# Tuning a nanobody against a Bradyrhizobium NTF2-family protein

Target sequence: MIERSHSDESAATIRELRSLSNVAIASREIQDILAIMHEDIKVITSYGKVHDGVGDAGQAFAKAFADPDFVTYLRQPLSIDVQGLEAAEVGNWSGEWKKEKIGGTYLARWSRGAKGWLVVAELFIPSARTSLGLS

Starting nanobody (VHH) sequence: QVQLQESGGGLVQPGGSLRLSCAASGSSISSYNVGWYRQAPGKQREPVAISGRSGYTFYAEPVKGRFTISRDNAQNKVYLQMNSLKPEDTAVYYCWLFDRETQAASWGQGTQVTVSS

Co-folded model of the target and the binder:
């Protein structure tokens, strides 16, 4: 027990929070999605749009949920590197609509404060041009 | 501290059903996300079904339409009805509770589910 590092425990917590974020997205529970986001979060979407702050991120999810074809977003971490009160997450993302599924890789920065671990920045990178039909 | 105890696991043939129960003590489950995770040998623990404190439900894709989660806040219990079981469902199933305010999880000790002819 004392031999397991705080960084291993922190990485496990972050994996669980990301899993719960996926659950919240699938369930349209915006408050649970926002609960792991820092109020000043910066998000760069796969189309290059910037969401600035948790309110702007919340409006983006509300807009996605209003689309009747939207199914879900999924974020699956591949690695989490914890250094004290900061962490770097790298993973694969997907977005699914009834007739389309897209995806790619993402990076996220986490910071631990008084309210626990919160995401402070996310960058979503789309898959190569094969998903765009550039043949 | 919330204590969680699973029951209802066992050996069942493919196509069969099992109902898992989880009894919580030490605190009411009404304020928490609760649910079930599973871990097959050599694999990471993964979510199966979650009952959110607000009333939403979540199911992992491999179990949708076959498994049903329910919670009874008055009895402080969580259930997982598992129908149309497949060998791929073989795992240790863990009752799980999550406190969003502290970001802390509580886990049961697990109950084995084995689907085999």
């Amino acid at each position: 027990m004392i031999e397991r590092s705080h960084s291993d425990e922190s990485a496990a917590t972050i994996r669980e929070l990301r899993s719960l974020s996926n659950v919240a997205i699938a369930s349209r529970e915006i408050q649970d999605i926002l609960a792991i986001m820092h109020e000043d979060i910066k998000v760069i979407t796969s189309y290059g749009k910037v969401h600035d702050g948790v309110g702007d991120a919340g409006q983006a999810f509300a807009k996605a949920f209003a689309d009747p074809d939207f199914v879900t977003y999924l974020r699956q971490p591949l690695s989490i590197d914890v250094q004290g009160l900061e962490a770097a997450e790298v993973g694969n993302w997907s977005g699914e609509w009834k007739k389309e599924k897209i995806g790619g890789t993402y990076l996220a920065r986490w910071s631990r404060g008084a309210k626990g671990w919160l995401v402070v920045a996310e960058l979503f990178i789309p898959s190569a041009r094969t998903s765009l039909g550039l043949s | 501290q919330v204590q969680l105890q699973e029951s209802g696991g066992g050996l069942v043939q493919p196509g069969g059903s099992l109902r898992l129960s989880c009894a919580a003590s030490g605190s009411s489950i009404s304020s928490y996300n609760v649910g079930w995770y599973r871990q097959a040998p050599g694999k990471q623990r993964e979510p199966v079904a979650i009952s959110g404190r607000s009333g939403y439900t979540f199911y992992a894709e491999p179990v949708k339409g076959r498994f049903t989660i329910s919670r009874d806040n008055a009895q402080n219990k969580v259930y997982l009805q598992m129908n149309s079981l497949k060998p791929e469902d073989t795992a240790v199933y863990y009752c799980w509770l999550f406190d969003r305010e502290t970001q802390a999880a509580s886990w049961g000790q697990g109950t084995q589910v084995t689907v085999s002819s």

The target was a nuclear transport factor 2 family protein, or possibly one domain of it, from an unclassified Bradyrhizobium. All structures and binding outcomes here were predicted by computer, not measured. Residues are numbered sequentially along each chain, not by an antibody scheme.

The site was largely helical, with hydrophobic Leu17, Leu20 and Val23 flanked by acidic Glu16, Glu29 and Asp32. In the starting nanobody, Ile50, Tyr56 and Phe58 of CDR2 gathered around the target's Val23, while Ser54 hydrogen-bonded to Glu29 and Tyr56 to Asp32. In CDR3, Trp96 and Phe98 covered the target's Leu20, Arg100 formed a salt bridge with Asp32, and Gln103 reached the backbone of Trp117.

## 1. T57S and Q103Y

With T57S and Q103Y, the mutant ranked far worse than the starting design, which remained the running best. The binder's Thr57 had only grazed the target's Ser27, whereas Gln103 had rested against Leu17 and Gly116 and hydrogen-bonded to the Trp117 backbone. The mutant could not be placed reliably. A rigid tyrosine ring may have fitted poorly at 103, but the two changes were not separated.

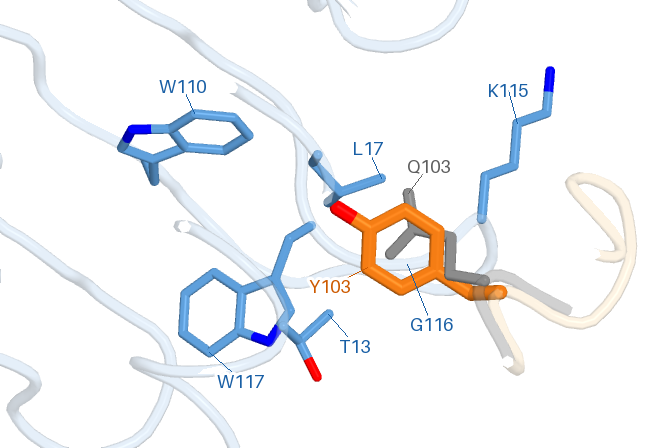
Q103Y laid onto the earlier pose, with the old side chain in gray, the new one in orange and target residues, including Leu17, Gly116 and Trp117, in blue. Each close-up shows one of several predicted models, with close polar atoms joined by dashes; the discussion ignores those that don't recur across predictions.

## 2. Q103R

Q103R ranked better and became the running best. In place of glutamine's contacts, the binder's Arg103 lay against the target's Ala35 and Leu118 and hydrogen-bonded to the Ala35 backbone. Arginine's long stalk and hydrogen-donating tip probably suited this mix of nonpolar surface and exposed backbone. Elsewhere, the binder's Asn33 gained a hydrogen bond to Asp32, Arg45 a salt bridge with Glu16 and Pro47 a contact with Val23, while Trp96 lost its hydrogen bond to Glu16.

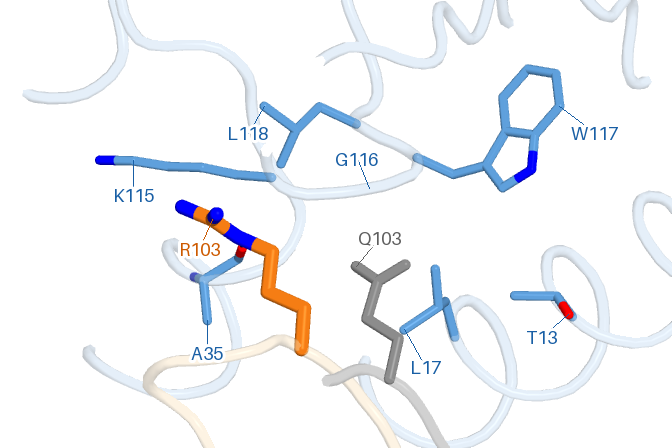
Q103R among the target's Leu17, Ala35, Trp117 and Leu118.

## 3. S54R and Y56S

The pair S54R and Y56S ranked far worse than the running best. The binder's Ser54 had hydrogen-bonded to the target's Glu29, and Tyr56 had lain across Ser27 and Glu29 with a hydrogen bond to Asp32. No dependable binding mode emerged. Arginine might in principle pair with Glu29, but serine could supply neither the surface nor the reach of tyrosine.

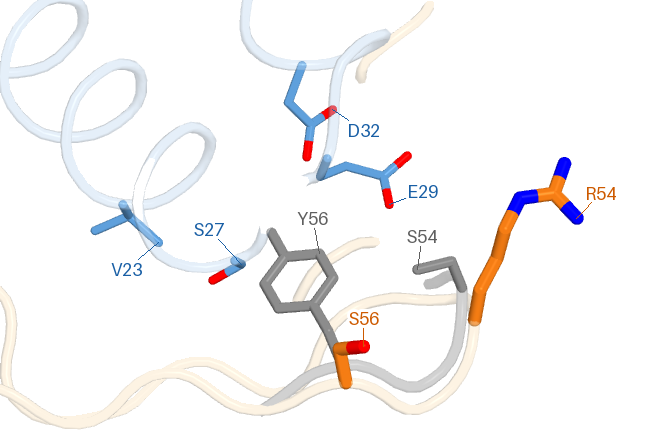
S54R and Y56S laid onto the earlier pose, near the target's Ser27, Glu29 and Asp32.

## 4. S54G and Y56G

Combining S54G with Y56G gave a mutant that ranked far worse, and neither change was kept. Glycines removed both binder side chains that had bonded from CDR2 to the target's Glu29 and Asp32, and may also have loosened the loop. The placement on the target was uncertain.

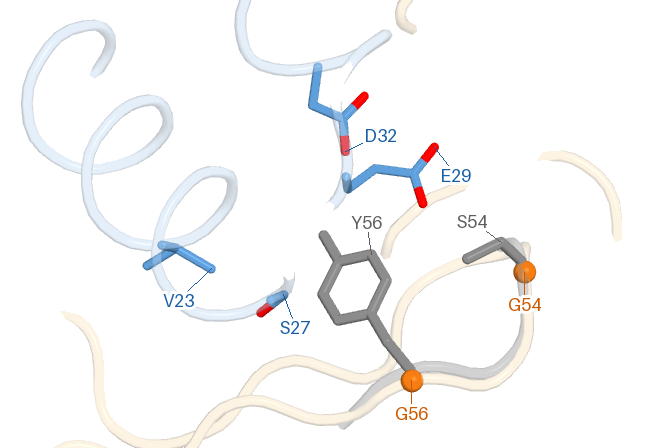
S54G and Y56G on the earlier pose, beside the target's Ser27, Glu29 and Asp32.

## 5. F58Y and A105G

F58Y with A105G ranked better, and both changes entered the running best. The binder's Tyr58 kept phenylalanine's contact with the target's Val23 and extended to Ala26. Gly105 brushed Glu16, where alanine had made no stable contact. The binder's Tyr37 and Trp96 gained hydrogen bonds to Ser19 and Glu16 respectively, although Arg45 lost its salt bridge and Trp96 left Leu20. Wider coverage of the helix may have helped, but neither change could be credited alone.

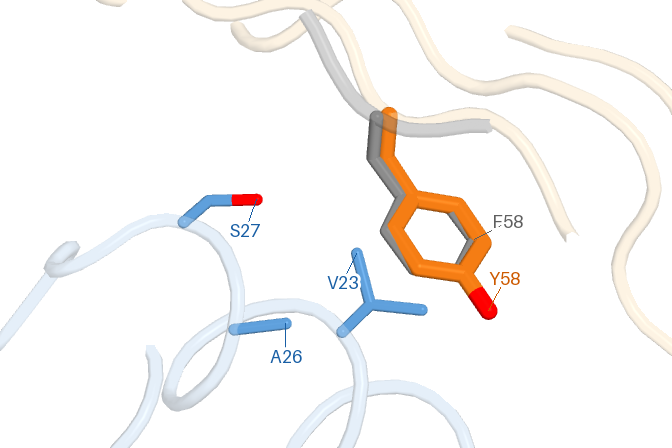
F58Y next to the target's Val23, Ala26 and Ser27.

## 6. G52L

G52L ranked worse and was dropped. The binder's Gly52 had made no lasting contact, while leucine met the target's Val23 and Glu29. The pose shifted, bringing new contacts with Arg15, Glu16 and Leu20 but separating the binder's Tyr37 from Ser19, Pro47 from Val23 and Tyr56 from Glu29. The added bulk seemed to displace useful neighbours.

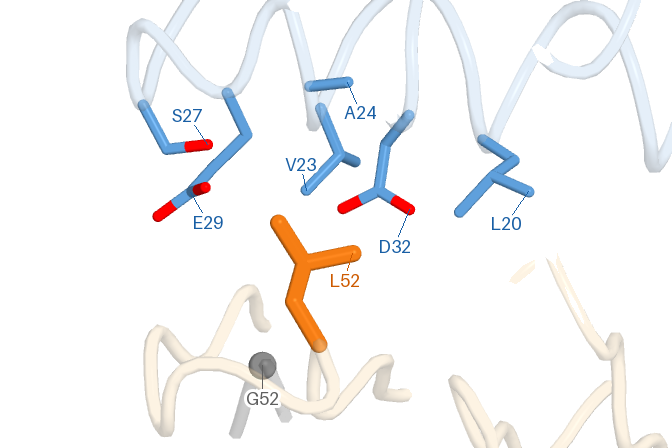
G52L with the target's Leu20, Val23, Glu29 and Asp32.

## 7. Y56E and Y58W

The mutant carrying Y56E and Y58W ranked far worse, leaving the running best unchanged. It had no trustworthy pose. Glutamate at binder position 56 would have put a negative charge beside the target's Glu29 and Asp32, and tryptophan may have been too large where Tyr58 had met Val23 and Ala26. Either could have been responsible.

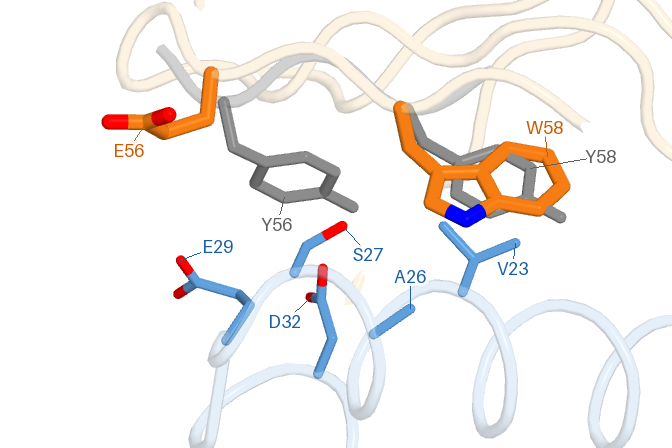
Y56E and Y58W laid onto the earlier pose, near the target's Val23, Ala26, Glu29 and Asp32.

## 8. Y58F and R103Q

Two reversions, Y58F and R103Q, together ranked worse and were not carried forward. The binder's Phe58 touched the target's Val23 and Ala26 just as tyrosine had. Gln103, however, returned to Leu17, Gly116 and Trp117, giving up arginine's hydrogen bonds to the Ala35 and Lys115 backbones. The binder's Asn33 and Ser54 also lost their bonds to Asp32 and Glu29. The contacts pointed more to position 103 than to 58.

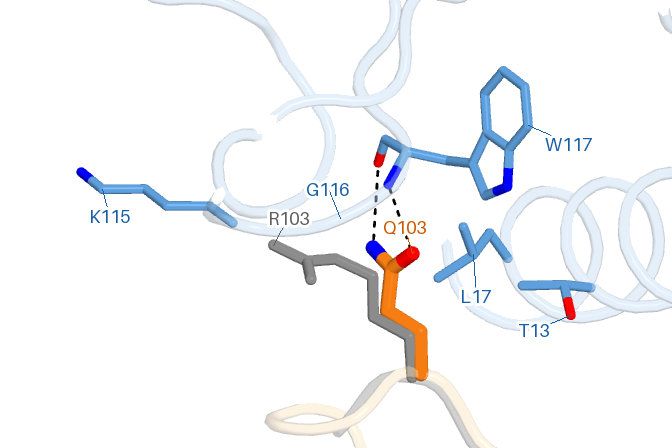
R103Q near the target's Leu17, Gly116 and Trp117, with the old binder laid onto the new pose.

## 9. Y56F and T57I

Y56F plus T57I ranked far worse, so the running best stood. The binder's Phe56 still lay against the target's Ser27 and Glu29 but had no hydroxyl to offer Asp32, and Ile57 lost threonine's faint contact with Ser27. The salt bridge from the binder's Arg100 to Glu29 also disappeared. A weakened polar network was a plausible cause, though the hydroxyl's role was not isolated.

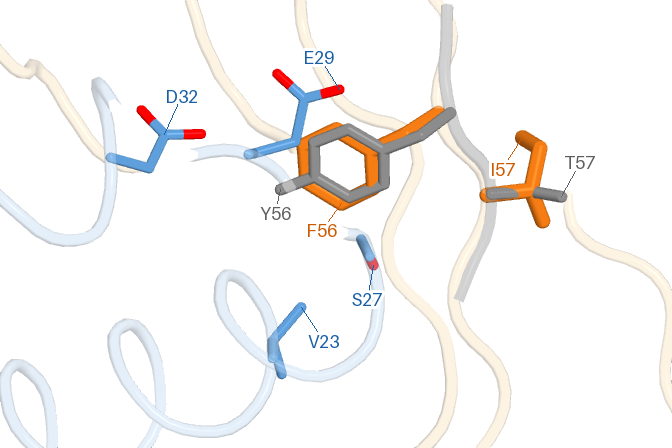
Y56F and T57I beside the target's Ser27, Glu29 and Asp32.

## 10. Y56S

On its own, Y56S ranked far worse and was discarded. Without the binder's ring against the target's Ser27 and Glu29, no convincing complex formed. This change alone was enough to undo the modelled interface, suggesting that a hydroxyl on a short side chain could not stand in for tyrosine.

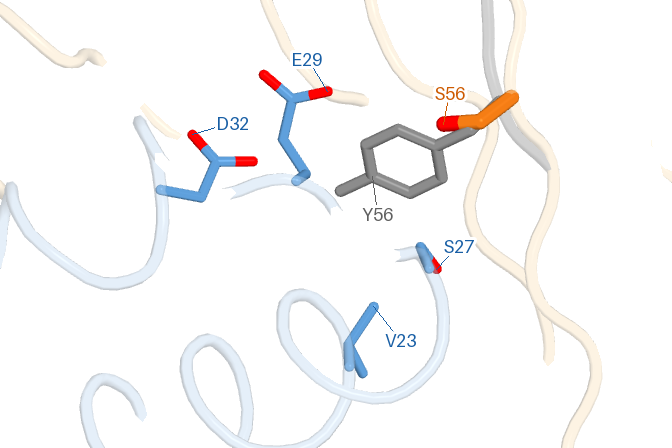
Y56S on the earlier pose, with the target's Val23, Ser27, Glu29 and Asp32.

## 11. I50L and S54K

I50L and S54K together ranked far worse, and both were set aside. The binder's Ile50 had touched the target's Val23, and Ser54 had hydrogen-bonded to Glu29. Leucine preserved hydrophobicity and lysine offered a complementary charge, yet the mutant found no reliable position. Shape may have mattered more than chemical class, but the contacts could not settle this.

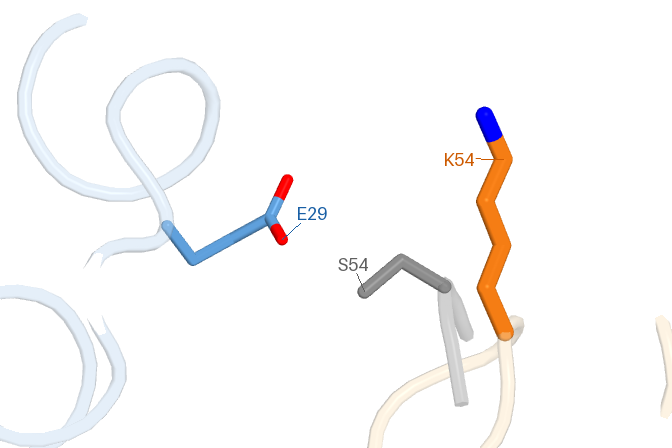
S54K laid onto the earlier pose, next to the target's Glu29.

## 12. Y56Q

The single change Y56Q ranked far worse than the running best, which was retained. In a shifted pose, the binder's Gln56 touched the target's Ser27 and Arg28 instead of spanning Ser27, Glu29 and Asp32. The binder's Arg53 gained a salt bridge with Asp32, but Arg100 lost its bridge to Glu29 and Phe98 left Leu17. A flexible amide apparently could not hold the loop as the ring had.

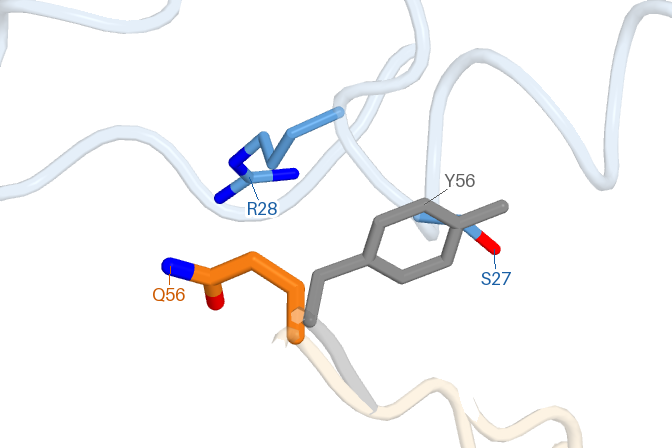
Y56Q by the target's Ser27 and Arg28, with the old binder laid onto the new pose.

## 13. R100E and G105K

With R100E and G105K, the design ranked far worse, and neither change survived. The binder's Arg100 had formed salt bridges with the target's Glu29 and Asp32 and leaned on Gln31 and Ala35, while Gly105 had only skimmed Glu16. The mutant could not be positioned with confidence. Charge reversal beside two acids was the likelier cause, although lysine might also have crowded position 105.

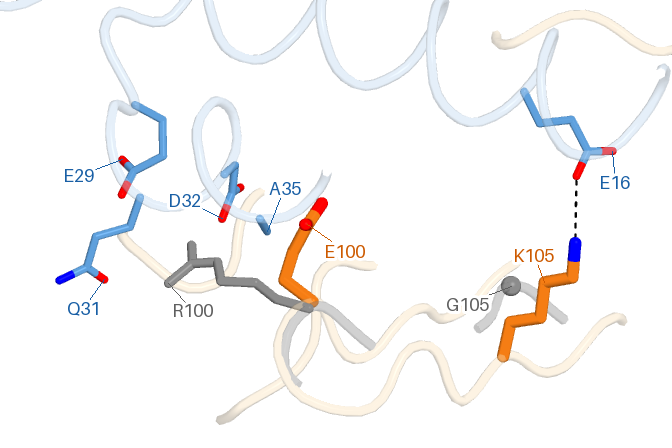
R100E and G105K with the target's Glu16, Glu29, Gln31, Asp32 and Ala35.

## 14. R103Q

Reverting R103Q alone ranked far worse, so arginine stayed. The binder's Gln103 again bonded to the target's Trp117 backbone, abandoning Ala35, Lys115 and Leu118. The binder's Asn33 lost Asp32, and Arg100 lost Glu29 and Gln31, suggesting that Arg103 helped seat its neighbours. The drop was larger than in mutant 8, which also carried Y58F. The contacts did not clearly explain that difference, and it left any advantage of Tyr58 in doubt.

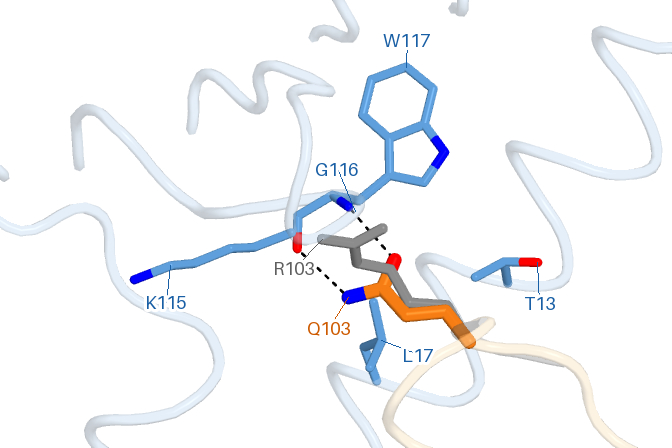
R103Q among the target's Leu17, Lys115, Gly116 and Trp117, with the old binder laid onto the new pose.

## 15. I50R and Y56F

I50R with Y56F ranked worse and did not replace the running best. The nanobody adopted a different pose. Its Arg50 left isoleucine's spot on the target's Val23 to form a salt bridge with Glu16 and hydrogen bonds to Ser19 and the Arg15 backbone. Phe56 moved from Ser27, Glu29 and Asp32 to Ser19 and Val23. The new polar contacts apparently did not make up for the arrangement they replaced.

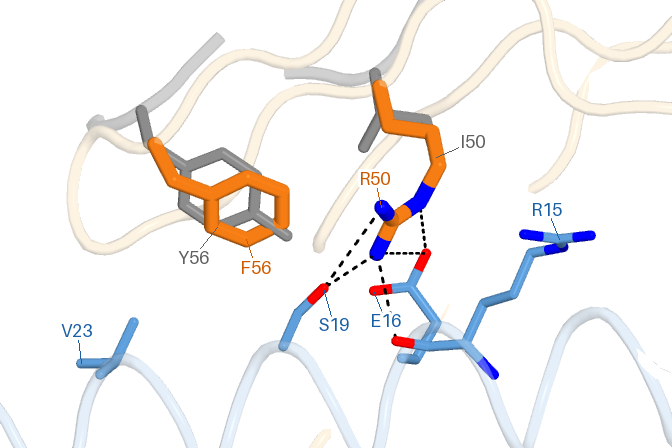
I50R and Y56F near the target's Arg15, Glu16, Ser19 and Val23, with the old binder laid onto the new pose.

## 16. R53N and F98W

The mutant with R53N and F98W ranked better and took over as the running best. Neither arginine nor asparagine at binder position 53 held a contact with the target. Trp98 rested on the target's Leu20, whereas phenylalanine had touched Leu17 as well. The binder's Arg103 settled against Lys115, and Tyr56 lost its hydrogen bond to Asp32, so that bond appeared dispensable. The larger ring may have covered Leu20 better, but the contacts did not explain the gain and the changes were not separated.

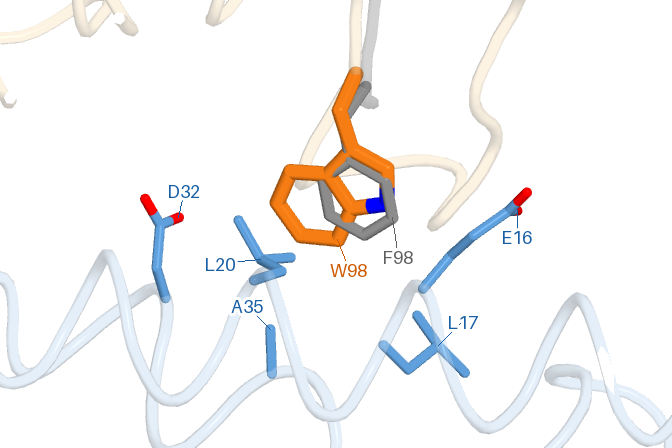
F98W with the target's Leu17, Leu20, Asp32 and Ala35.

## 17. G52L

In this background, G52L ranked far worse and was rejected. The binder's Leu52 reached the target's Val23, which glycine had not, but Pro47 and Ile50 both lost that residue and Tyr37 lost its hydrogen bond to Ser19. New contacts with Glu16, Leu17 and Asp32 did not compensate. As in mutant 6, leucine seemed to compete for an already occupied surface.

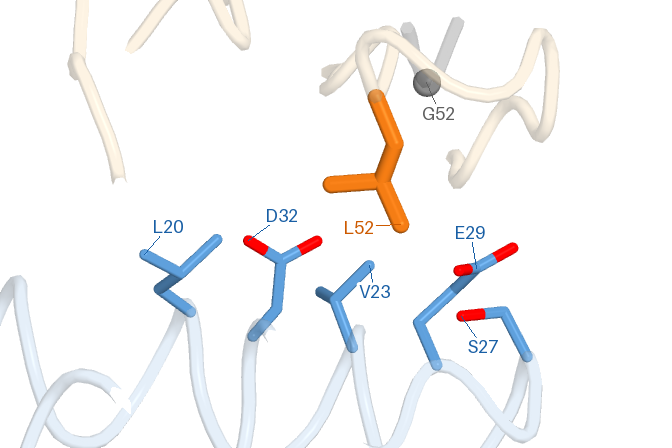
G52L beside the target's Leu20, Val23, Ser27 and Glu29.

## 18. N33I and Y56S

N33I with Y56S ranked far worse, and the running best held. In CDR1, the binder's Ile33 traded asparagine's hydrogen bond to the target's Asp32 for nonpolar contacts with Ala24, Glu29 and Asp32. Ser56 bonded to the Ser27 backbone but no longer covered Val23 or Glu29. Despite new hydrogen bonds to Glu29 and Asp32 elsewhere, the binder's Arg100 lost its salt bridge with Glu29. Given mutant 10, removing the tyrosine may have been sufficient.

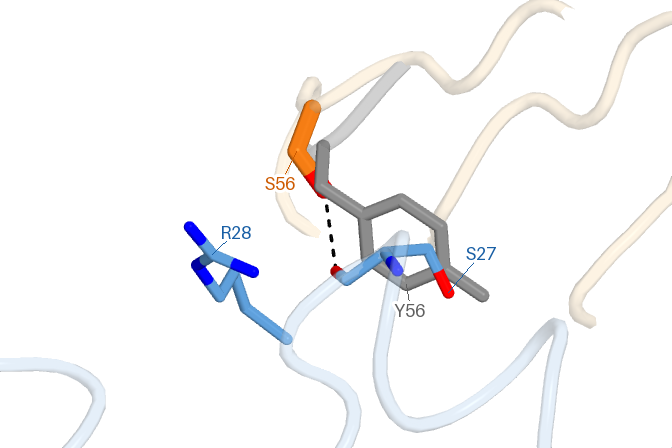
Y56S near the target's Ser27 and Arg28, with the old binder laid onto the new pose.

## The resulting design and what the target wants

The overall best was mutant 16, carrying R53N, F58Y, F98W, Q103R and A105G. It ranked far better than the start, and its interface was predicted with confidence.

Final sequence: QVQLQESGGGLVQPGGSLRLSCAASGSSISSYNVGWYRQAPGKQREPVAISGNSGYTYYAEPVKGRFTISRDNAQNKVYLQMNSLKPEDTAVYYCWLWDRETRAGSWGQGTQVTVSS

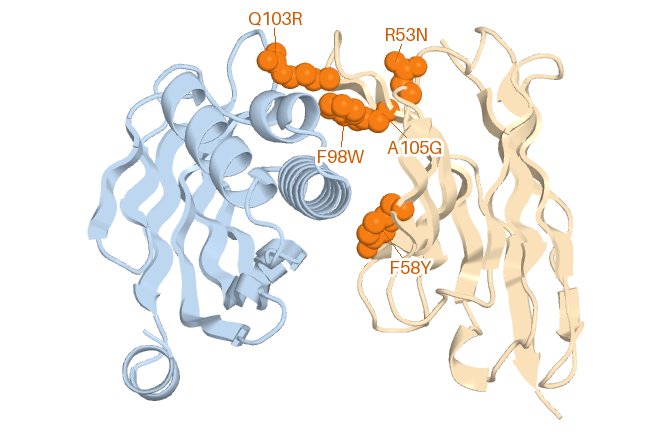
The final complex, with the target in pale blue, the binder in pale orange and side chains that differ from the start as orange spheres.

The predictions favored a hydrophobic cover over the target's helix. The binder's Pro47, Ile50, Tyr56 and Tyr58 surrounded Val23, and Trp96 and Trp98 lay on Leu20. Tyrosine at 56 was strongly preferred to serine or glutamine, probably for its ring, while position 58 accepted phenylalanine or tyrosine.

Around this patch, they favored positive charge and hydrogen-bond donors. The binder's Arg100 bridged the target's Glu29 and Asp32, supported by Ser54 and Asn33, and framework Tyr37 and Trp107 bonded to Ser19 and Glu16. Arginine at 103, reaching the Ala35 backbone and Leu118, was the only improvement isolated by a single change.

The predictions argued against bulk at binder position 52, loss of the ring at 56 and a return to glutamine at 103. Paired changes also cautioned against long basic side chains at 50 or 54, and against acidic ones at 56 or 100, where they would face the target's Glu29 and Asp32.